A helical minibinder against a Streptomyces phosphopantetheine-binding protein

A phenylalanine stood near the start of one helix of our target, a phosphopantetheine-binding protein from Streptomyces, used here as what may be a single domain. Around that ring lay aliphatic side chains, a loop with accessible backbone, and several charges.

The target sequence: MERQDFYRTFSGILRTIRAPREFPDPAPDDNLWDLGHLDSFAMVELLIHLEELTGQEITLTADSLRNFHTMERIYDSYFAKEAA

The starting binder, 81 residues long: NSLARIIARLRAAYLTLRRRFEERGKTEAVSLLDKAYRDAVRAIEENEDEDEFEEFEEDEEDDEVIAEFLSAAKKIYKASQ

Structure prediction before any mutation:
């Protein structure tokens, strides 16, 4: 999955999770927690969507949780290997 | 201090999840979430005797606890679908 396609898809997922809230698409390096797009419940729903995109079960660790700050870090965590 | 911070983060995550499960009528998920929260708090409190040998960073311990709880919550959410 290409990076720009991921960012567009991710923004759509956030809108689904946060509906009916409206917000501009986040930048790849915007902190999603600081912007208020993620909380514990939104995080859980996001993981389920990401499992569908990656085809793999996602188990959070301290390292992977830190990657959920930005879309670019999430992409690098799950799609950098798949792009090969 | 560090203990209180970890518990506060865990409780905030738990209360948000619990409220959402209740709003959706997921009574079993609430019960499972309540248990997971209590188990996590107990594990933190039992870990008070840890060994501050030198290399400990608060953020890593906080994130690991939160990550484990959110992983459990994900499994509960999926089972409730």
């Amino acid at each position: 999955m290409e990076r720009q396609d991921f960012y567009r898809t991710f923004s759509g997922i956030l809108r689904t999770i946060r509906a009916p809230r409206e917000f501009p698409d986040p930048a790849p390096d915007d902190n999603l927690w600081d912007l208020g797009h993620l909380d514990s419940f939104a995080m859980v729903e996001l993981l389920i969507h990401l499992e569908e995109l990656t085809g793999q079960e996602i188990t959070l660790t301290a390292d992977s949780l830190r990657n959920f700050h930005t879309m670019e870090r999430i992409y690098d965590s799950y799609f950098a290997k798949e792009a090969a | 201090n560090s203990l209180a911070r970890i518990i506060a983060r865990l409780r905030a995550a738990y209360l948000t999840l619990r409220r959402r499960f209740e709003e959706r009528g997921k009574t079993e998920a609430v019960s499972l979430l309540d248990k997971a929260y209590r188990d996590a708090v107990r594990a933190i409190e039992e870990n008070e005797d840890e060994d501050e040998f030198e290399e400990f960073e608060e953020d890593e311990e906080d994130d690991e606890v939160i990550a484990e709880f959110l992983s459990a919550a994900k499994k509960i959410y999926k089972a409730s679908q």

Every structure and outcome here was computed, and statements about binding describe the quality of a modelled interface, untested by experiment. The binder's first helix lay against that phenylalanine, target F41, while its third ran from target R66 past the loop to I48 and E51. Each trial mutated the incumbent, the best design so far, and was compared with it.

Trial 1 made the mutations F to L at position 21 and E to N at position 60. Predicted affinity was about unchanged, and the starting design stayed. The leucine lost the ring's contact with target F41, while the asparagine formed a hydrogen bond to target R66, which the glutamate had only grazed. Perhaps these offset each other, or neither mattered much.

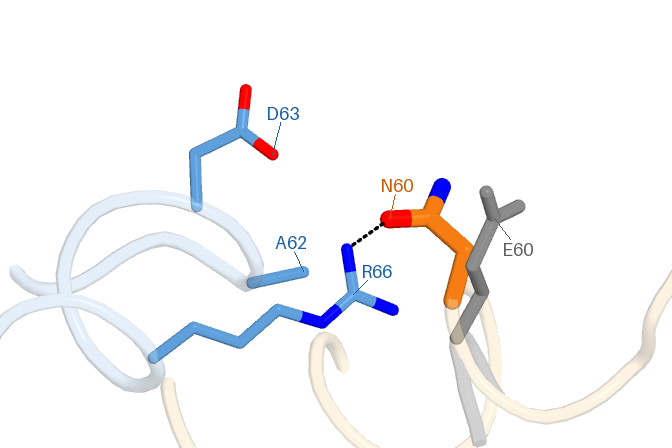
E to N at position 60 beside target A62, D63 and R66, with the old side chain gray, the new one orange and the target's residues blue. These views use one predicted model apiece and draw its polar contacts as dashes; the text counts only contacts that most of the models share.

Trial 2 combined R to W at position 20 with E to S at position 60, and was predicted to bind much more weakly. The arginine had lain against target F41, but the tryptophan found no lasting partner, and neighbouring first-helix contacts loosened. Position 60 remained peripheral, so suspicion fell on the tryptophan.

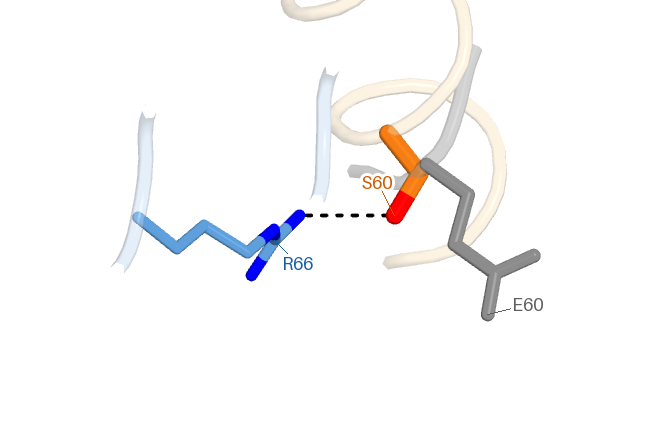
E to S at position 60, with target R66.

In trial 3, D to W at position 63 and A to L at position 67 were expected to reduce affinity. The tryptophan exchanged a salt bridge to target R66 for contact with L65, which binder I66 no longer reached. The leucine merely kept the alanine's partners, target L60, T61 and L65, so the added bulk may have crowded this patch.

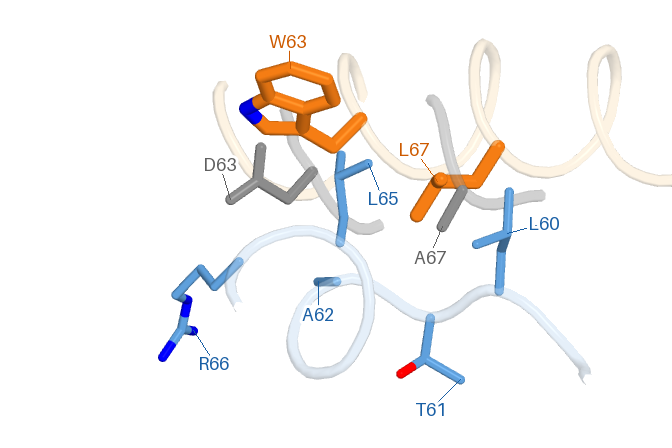
A to L at position 67 and D to W at position 63, with target L60, T61, A62, L65 and R66.

Trial 4 brought D to S at position 59, D to R at position 63 and L to V at position 70. Predicted binding was far weaker, and the complex could not be placed reliably. Plausibly, a positive charge now faced target R66, while the shorter valine filled less space beside target L60.

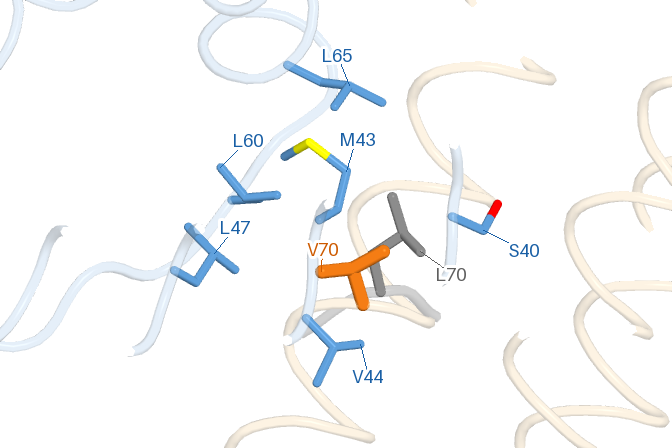
L to V at position 70, with target S40, M43, V44, L47, L60 and L65.

For trial 5, L to A at position 17 and Y to L at position 77 were expected to reduce affinity sharply. Binder L17 had covered target S40, F41 and V44, whereas alanine only brushed F41. The new leucine at 77 touched target V44 and I48, but lost F41 and the hydrogen bond to E45. Both mutations thus uncovered the same ring.

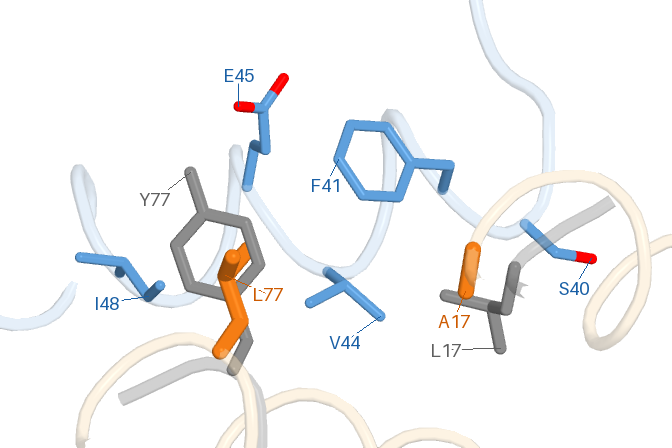
Y to L at position 77 and L to A at position 17, with target S40, F41, V44, E45 and I48.

Trial 6 tried L to D at position 17, S to Y at position 71 and A to L at position 73. This variant was predicted to bind much more weakly. The aspartate hydrogen-bonded to target S40 but left V44, putting a charge beside F41, probably at a cost in desolvation. The tyrosine traded a hydrogen bond to the target's L60 backbone for one to E57, and binder L73 gained contact with target S40 and V44.

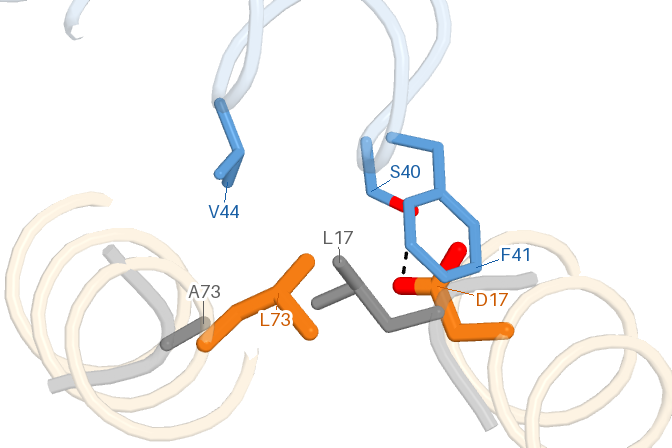
L to D at position 17 and A to L at position 73, with target S40, F41 and V44.

Trial 7 put together I to F at position 66, A to F at position 67 and Y to T at position 77. Expected affinity dropped steeply, with no trustworthy model of the complex. The new rings may have been too large beside target L65, and threonine too short to reach target F41.

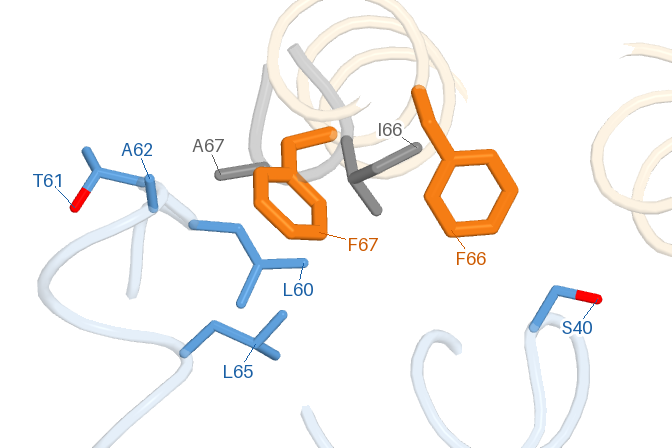
A to F at position 67 and I to F at position 66, with target S40, L60, T61, A62 and L65.

Trial 8 introduced A to D at position 13, T to I at position 16 and D to L at position 63. It was predicted to bind more tightly and became the incumbent. Binder L63 gave up the salt bridge but nestled against target A62, L65 and R66, suggesting that a moderate nonpolar side chain suited this spot. Binder D13 kept the backbone hydrogen bond to target S40 and added close contact there, while binder I16 still touched target D39. Elsewhere, binder Y77 lost its bond to target E45. No single mutation could take the credit.

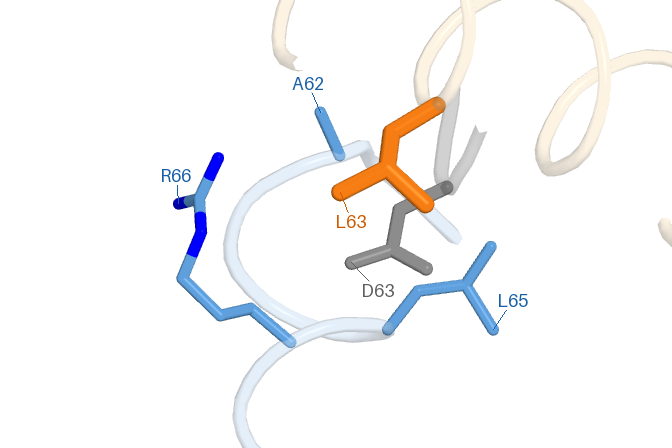
D to L at position 63, with target A62, L65 and R66.

Trial 9 made D to A at position 13, I to T at position 16 and L to A at position 17. Binding was predicted to be far weaker, and the binding mode was uncertain. The first two mutations restored starting residues, which had supported an interface before, so removing the leucine from target F41 and V44 was the likelier cause.

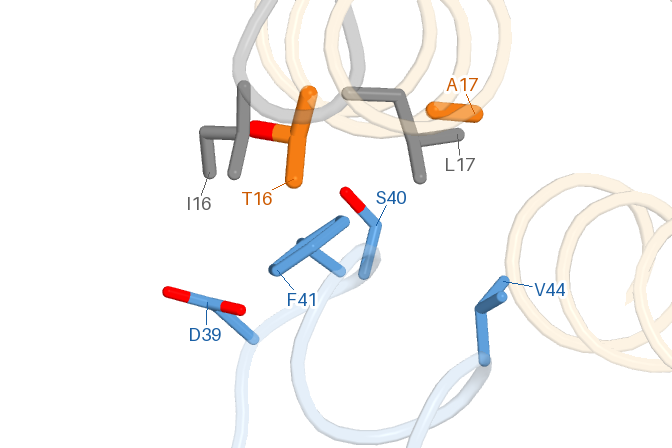
L to A at position 17 and I to T at position 16, laid onto the earlier design's pose, with target D39, S40, F41 and V44.

With A to V at position 67, L to W at position 70 and K to Y at position 74, trial 10 was predicted to bind more weakly. The valine added target L65, and the tryptophan reached W33 and M43 but left L60. The tyrosine kept a hydrogen bond to the target's I58 backbone, yet replaced the salt bridge to E51 with a neutral hydrogen bond. That lost charge pairing may have outweighed the new contacts.

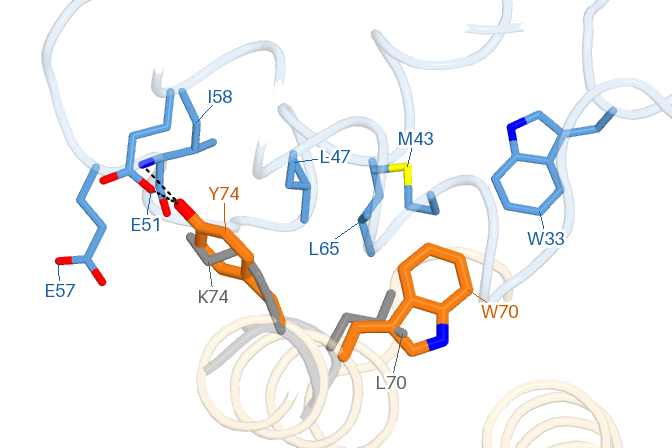
K to Y at position 74 and L to W at position 70, with target W33, M43, L47, E51, E57, I58 and L65.

Trial 11 paired L to P at position 17 with Y to R at position 77. A large loss of affinity was expected, and no dependable complex emerged. Both original residues had covered target F41 and V44. Proline tends to disrupt a helix, and arginine probably made a poor cover for that nonpolar surface.

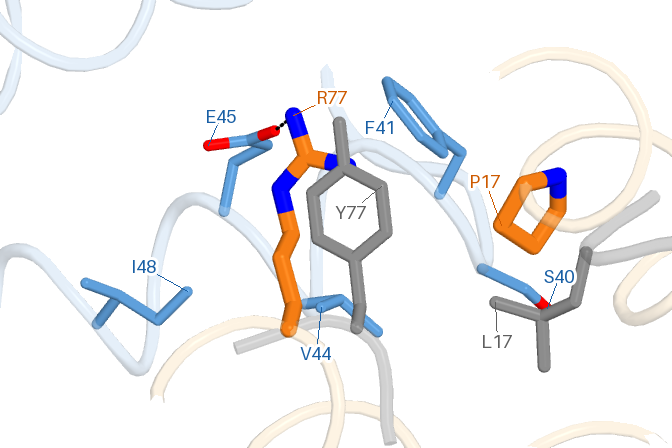
Y to R at position 77 and L to P at position 17, with target S40, F41, V44, E45 and I48.

In trial 12, F to M at position 21 and S to N at position 71 were expected to enhance affinity, and both were carried forward. The incumbent's serine had only skimmed target L60, while the longer asparagine hydrogen-bonded to that backbone and rested against T59 and L60. The methionine largely withdrew from target F41, so the asparagine seemed the likelier contributor, though it was not tested alone.

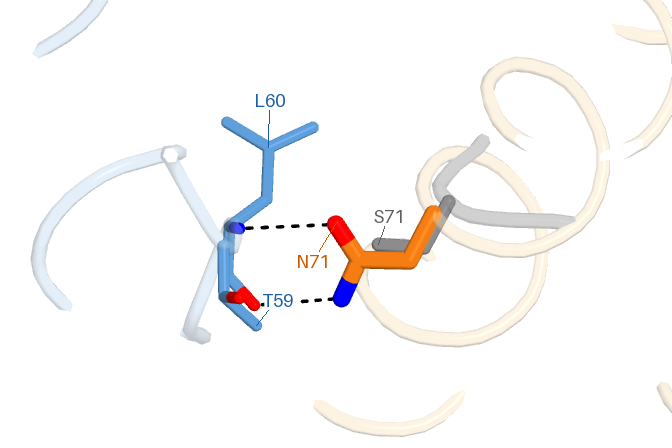
S to N at position 71, with target T59 and L60.

Trial 13 tested E to F at position 64 and L to V at position 70, and the prediction was much weaker binding. Phenylalanine could not keep the glutamate's hydrogen bond to the target's A62 backbone. The valine touched target S40, M43 and L60 but lost L65, perhaps for lack of reach.

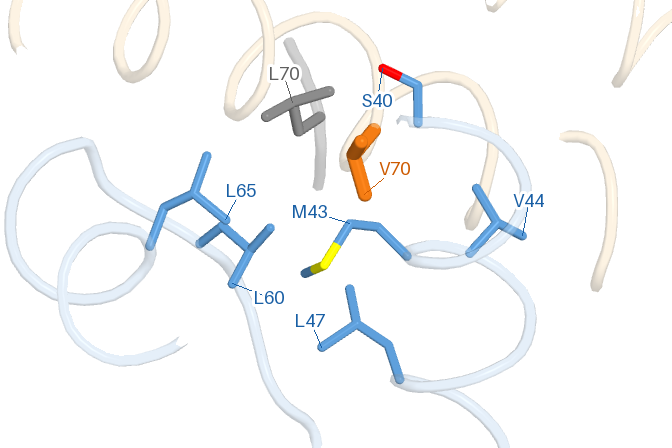
L to V at position 70, with target S40, M43, V44, L47, L60 and L65.

Trial 14 made R to A at position 42, E to R at position 64 and K to R at position 78. These were expected to reduce affinity. Position 42 lay off the interface, and binder R78 preserved the lysine's contact with target I48 and salt bridge to E51. The clearest loss was again the bond to the target's A62 backbone, which probably needed an acceptor at position 64.

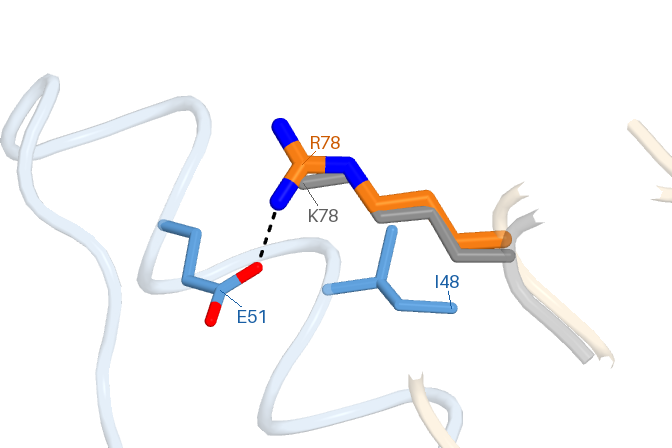
K to R at position 78, with target I48 and E51.

Trial 15 used R to A at position 42, I to F at position 66 and K to R at position 78, and was predicted to bind far more weakly. Positions 42 and 78 behaved as before. The new ring still touched target L65, but binder L63 and L70 no longer did, as though it had displaced its neighbours.

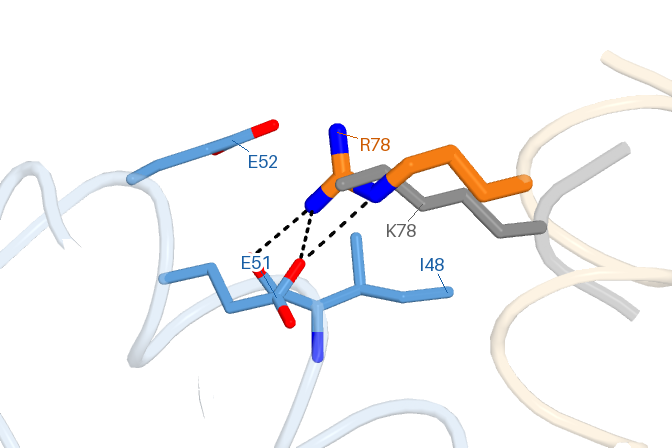
K to R at position 78, with target I48, E51 and E52.

In trial 16, I to V at position 44, Y to R at position 77 and K to R at position 78 were expected to cut affinity greatly. The binder found no reliable placement. Its position 44 had no lasting target contact, and arginine at 78 had previously kept its partners, which pointed toward losing the tyrosine over target F41 and V44.

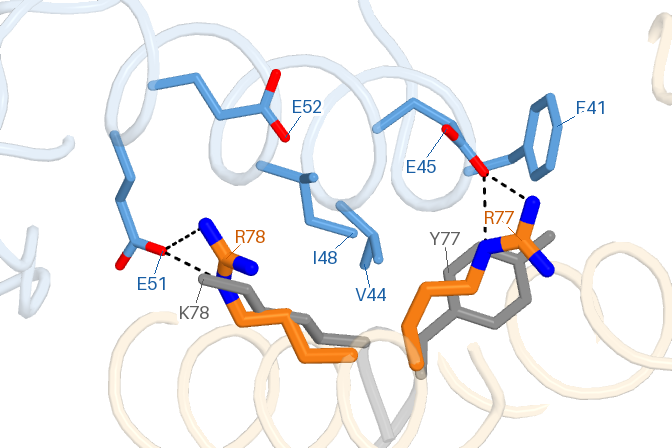
Y to R at position 77 and K to R at position 78, with target F41, V44, E45, I48, E51 and E52.

Trial 17 combined R to E at position 20, E to A at position 50 and Y to R at position 77. Much weaker binding was predicted, again without a credible complex. Position 50 was away from the target, but the incumbent's R20 had formed a salt bridge with target D39. Glutamate would likely repel that acid, compounding the loss of the tyrosine.

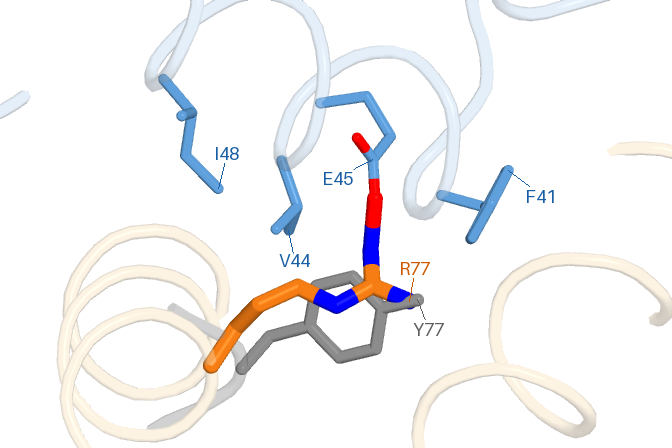
Y to R at position 77, with target F41, V44, E45 and I48.

Trial 18 joined L to P at position 17 with I to F at position 66, for a large expected reduction in affinity. The proline kept target F41 but lost S40 and V44, and the phenylalanine left L65. Binder D13, I16 and R24 also lost contacts, consistent with a disturbed first helix.

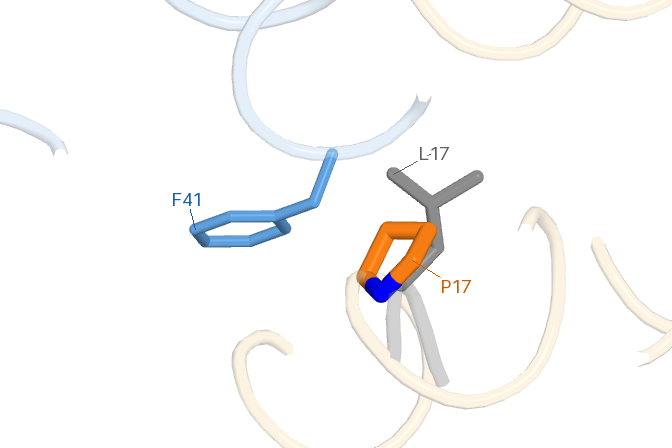
L to P at position 17 beside target F41, with the old binder laid onto the new pose.

Trial 19 made L to P at position 17, I to F at position 66 and K to R at position 78. It too was predicted to bind much more weakly. The phenylalanine now reached target W33, S40 and L65, and the arginine kept I48 and E51. However, the same first-helix contacts disappeared, and binder D13 sat near the like charge of target D39.

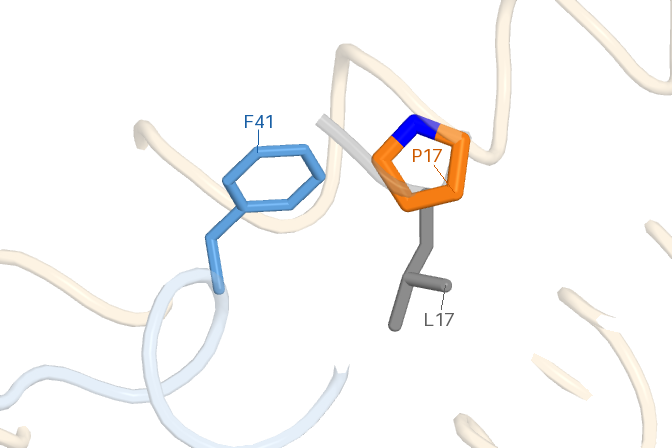
L to P at position 17 next to target F41, the old binder overlaid on the new pose.

The best design overall came from trial 12. It carried D13, I16, M21, L63 and N71, had a confidently modelled interface, and was predicted to bind much more tightly than the start.

Its sequence: NSLARIIARLRADYLILRRRMEERGKTEAVSLLDKAYRDAVRAIEENEDEDEFEEFEEDEEDLEVIAEFLNAAKKIYKASQ

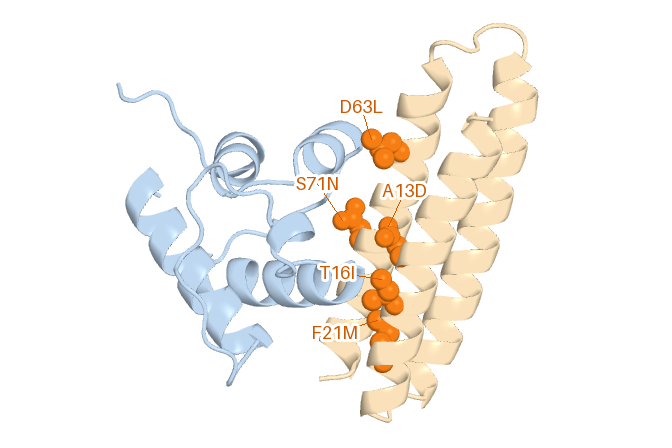
The whole final complex, with the target pale blue, the binder pale orange and side chains that differ from the start as orange spheres.

What did this target want? Bearing in mind that mutations always came in groups, the predictions favored leucine at binder position 17 and tyrosine at 77, covering target F41 and V44. Around target L60 and L65, they favored moderate nonpolar side chains, with leucine at 63 and 70, isoleucine at 66 and a small alanine at 67. They favored asparagine at 71 and glutamate at 64 to meet the target's loop backbone and A62, along with binder R20 facing target D39 and binder K74 and K78 facing target E51. They disfavored shortened, charged or proline residues at 17, replacing the tyrosine at 77, and large aromatics at 63, 66, 67 or 70, even where these made new contacts.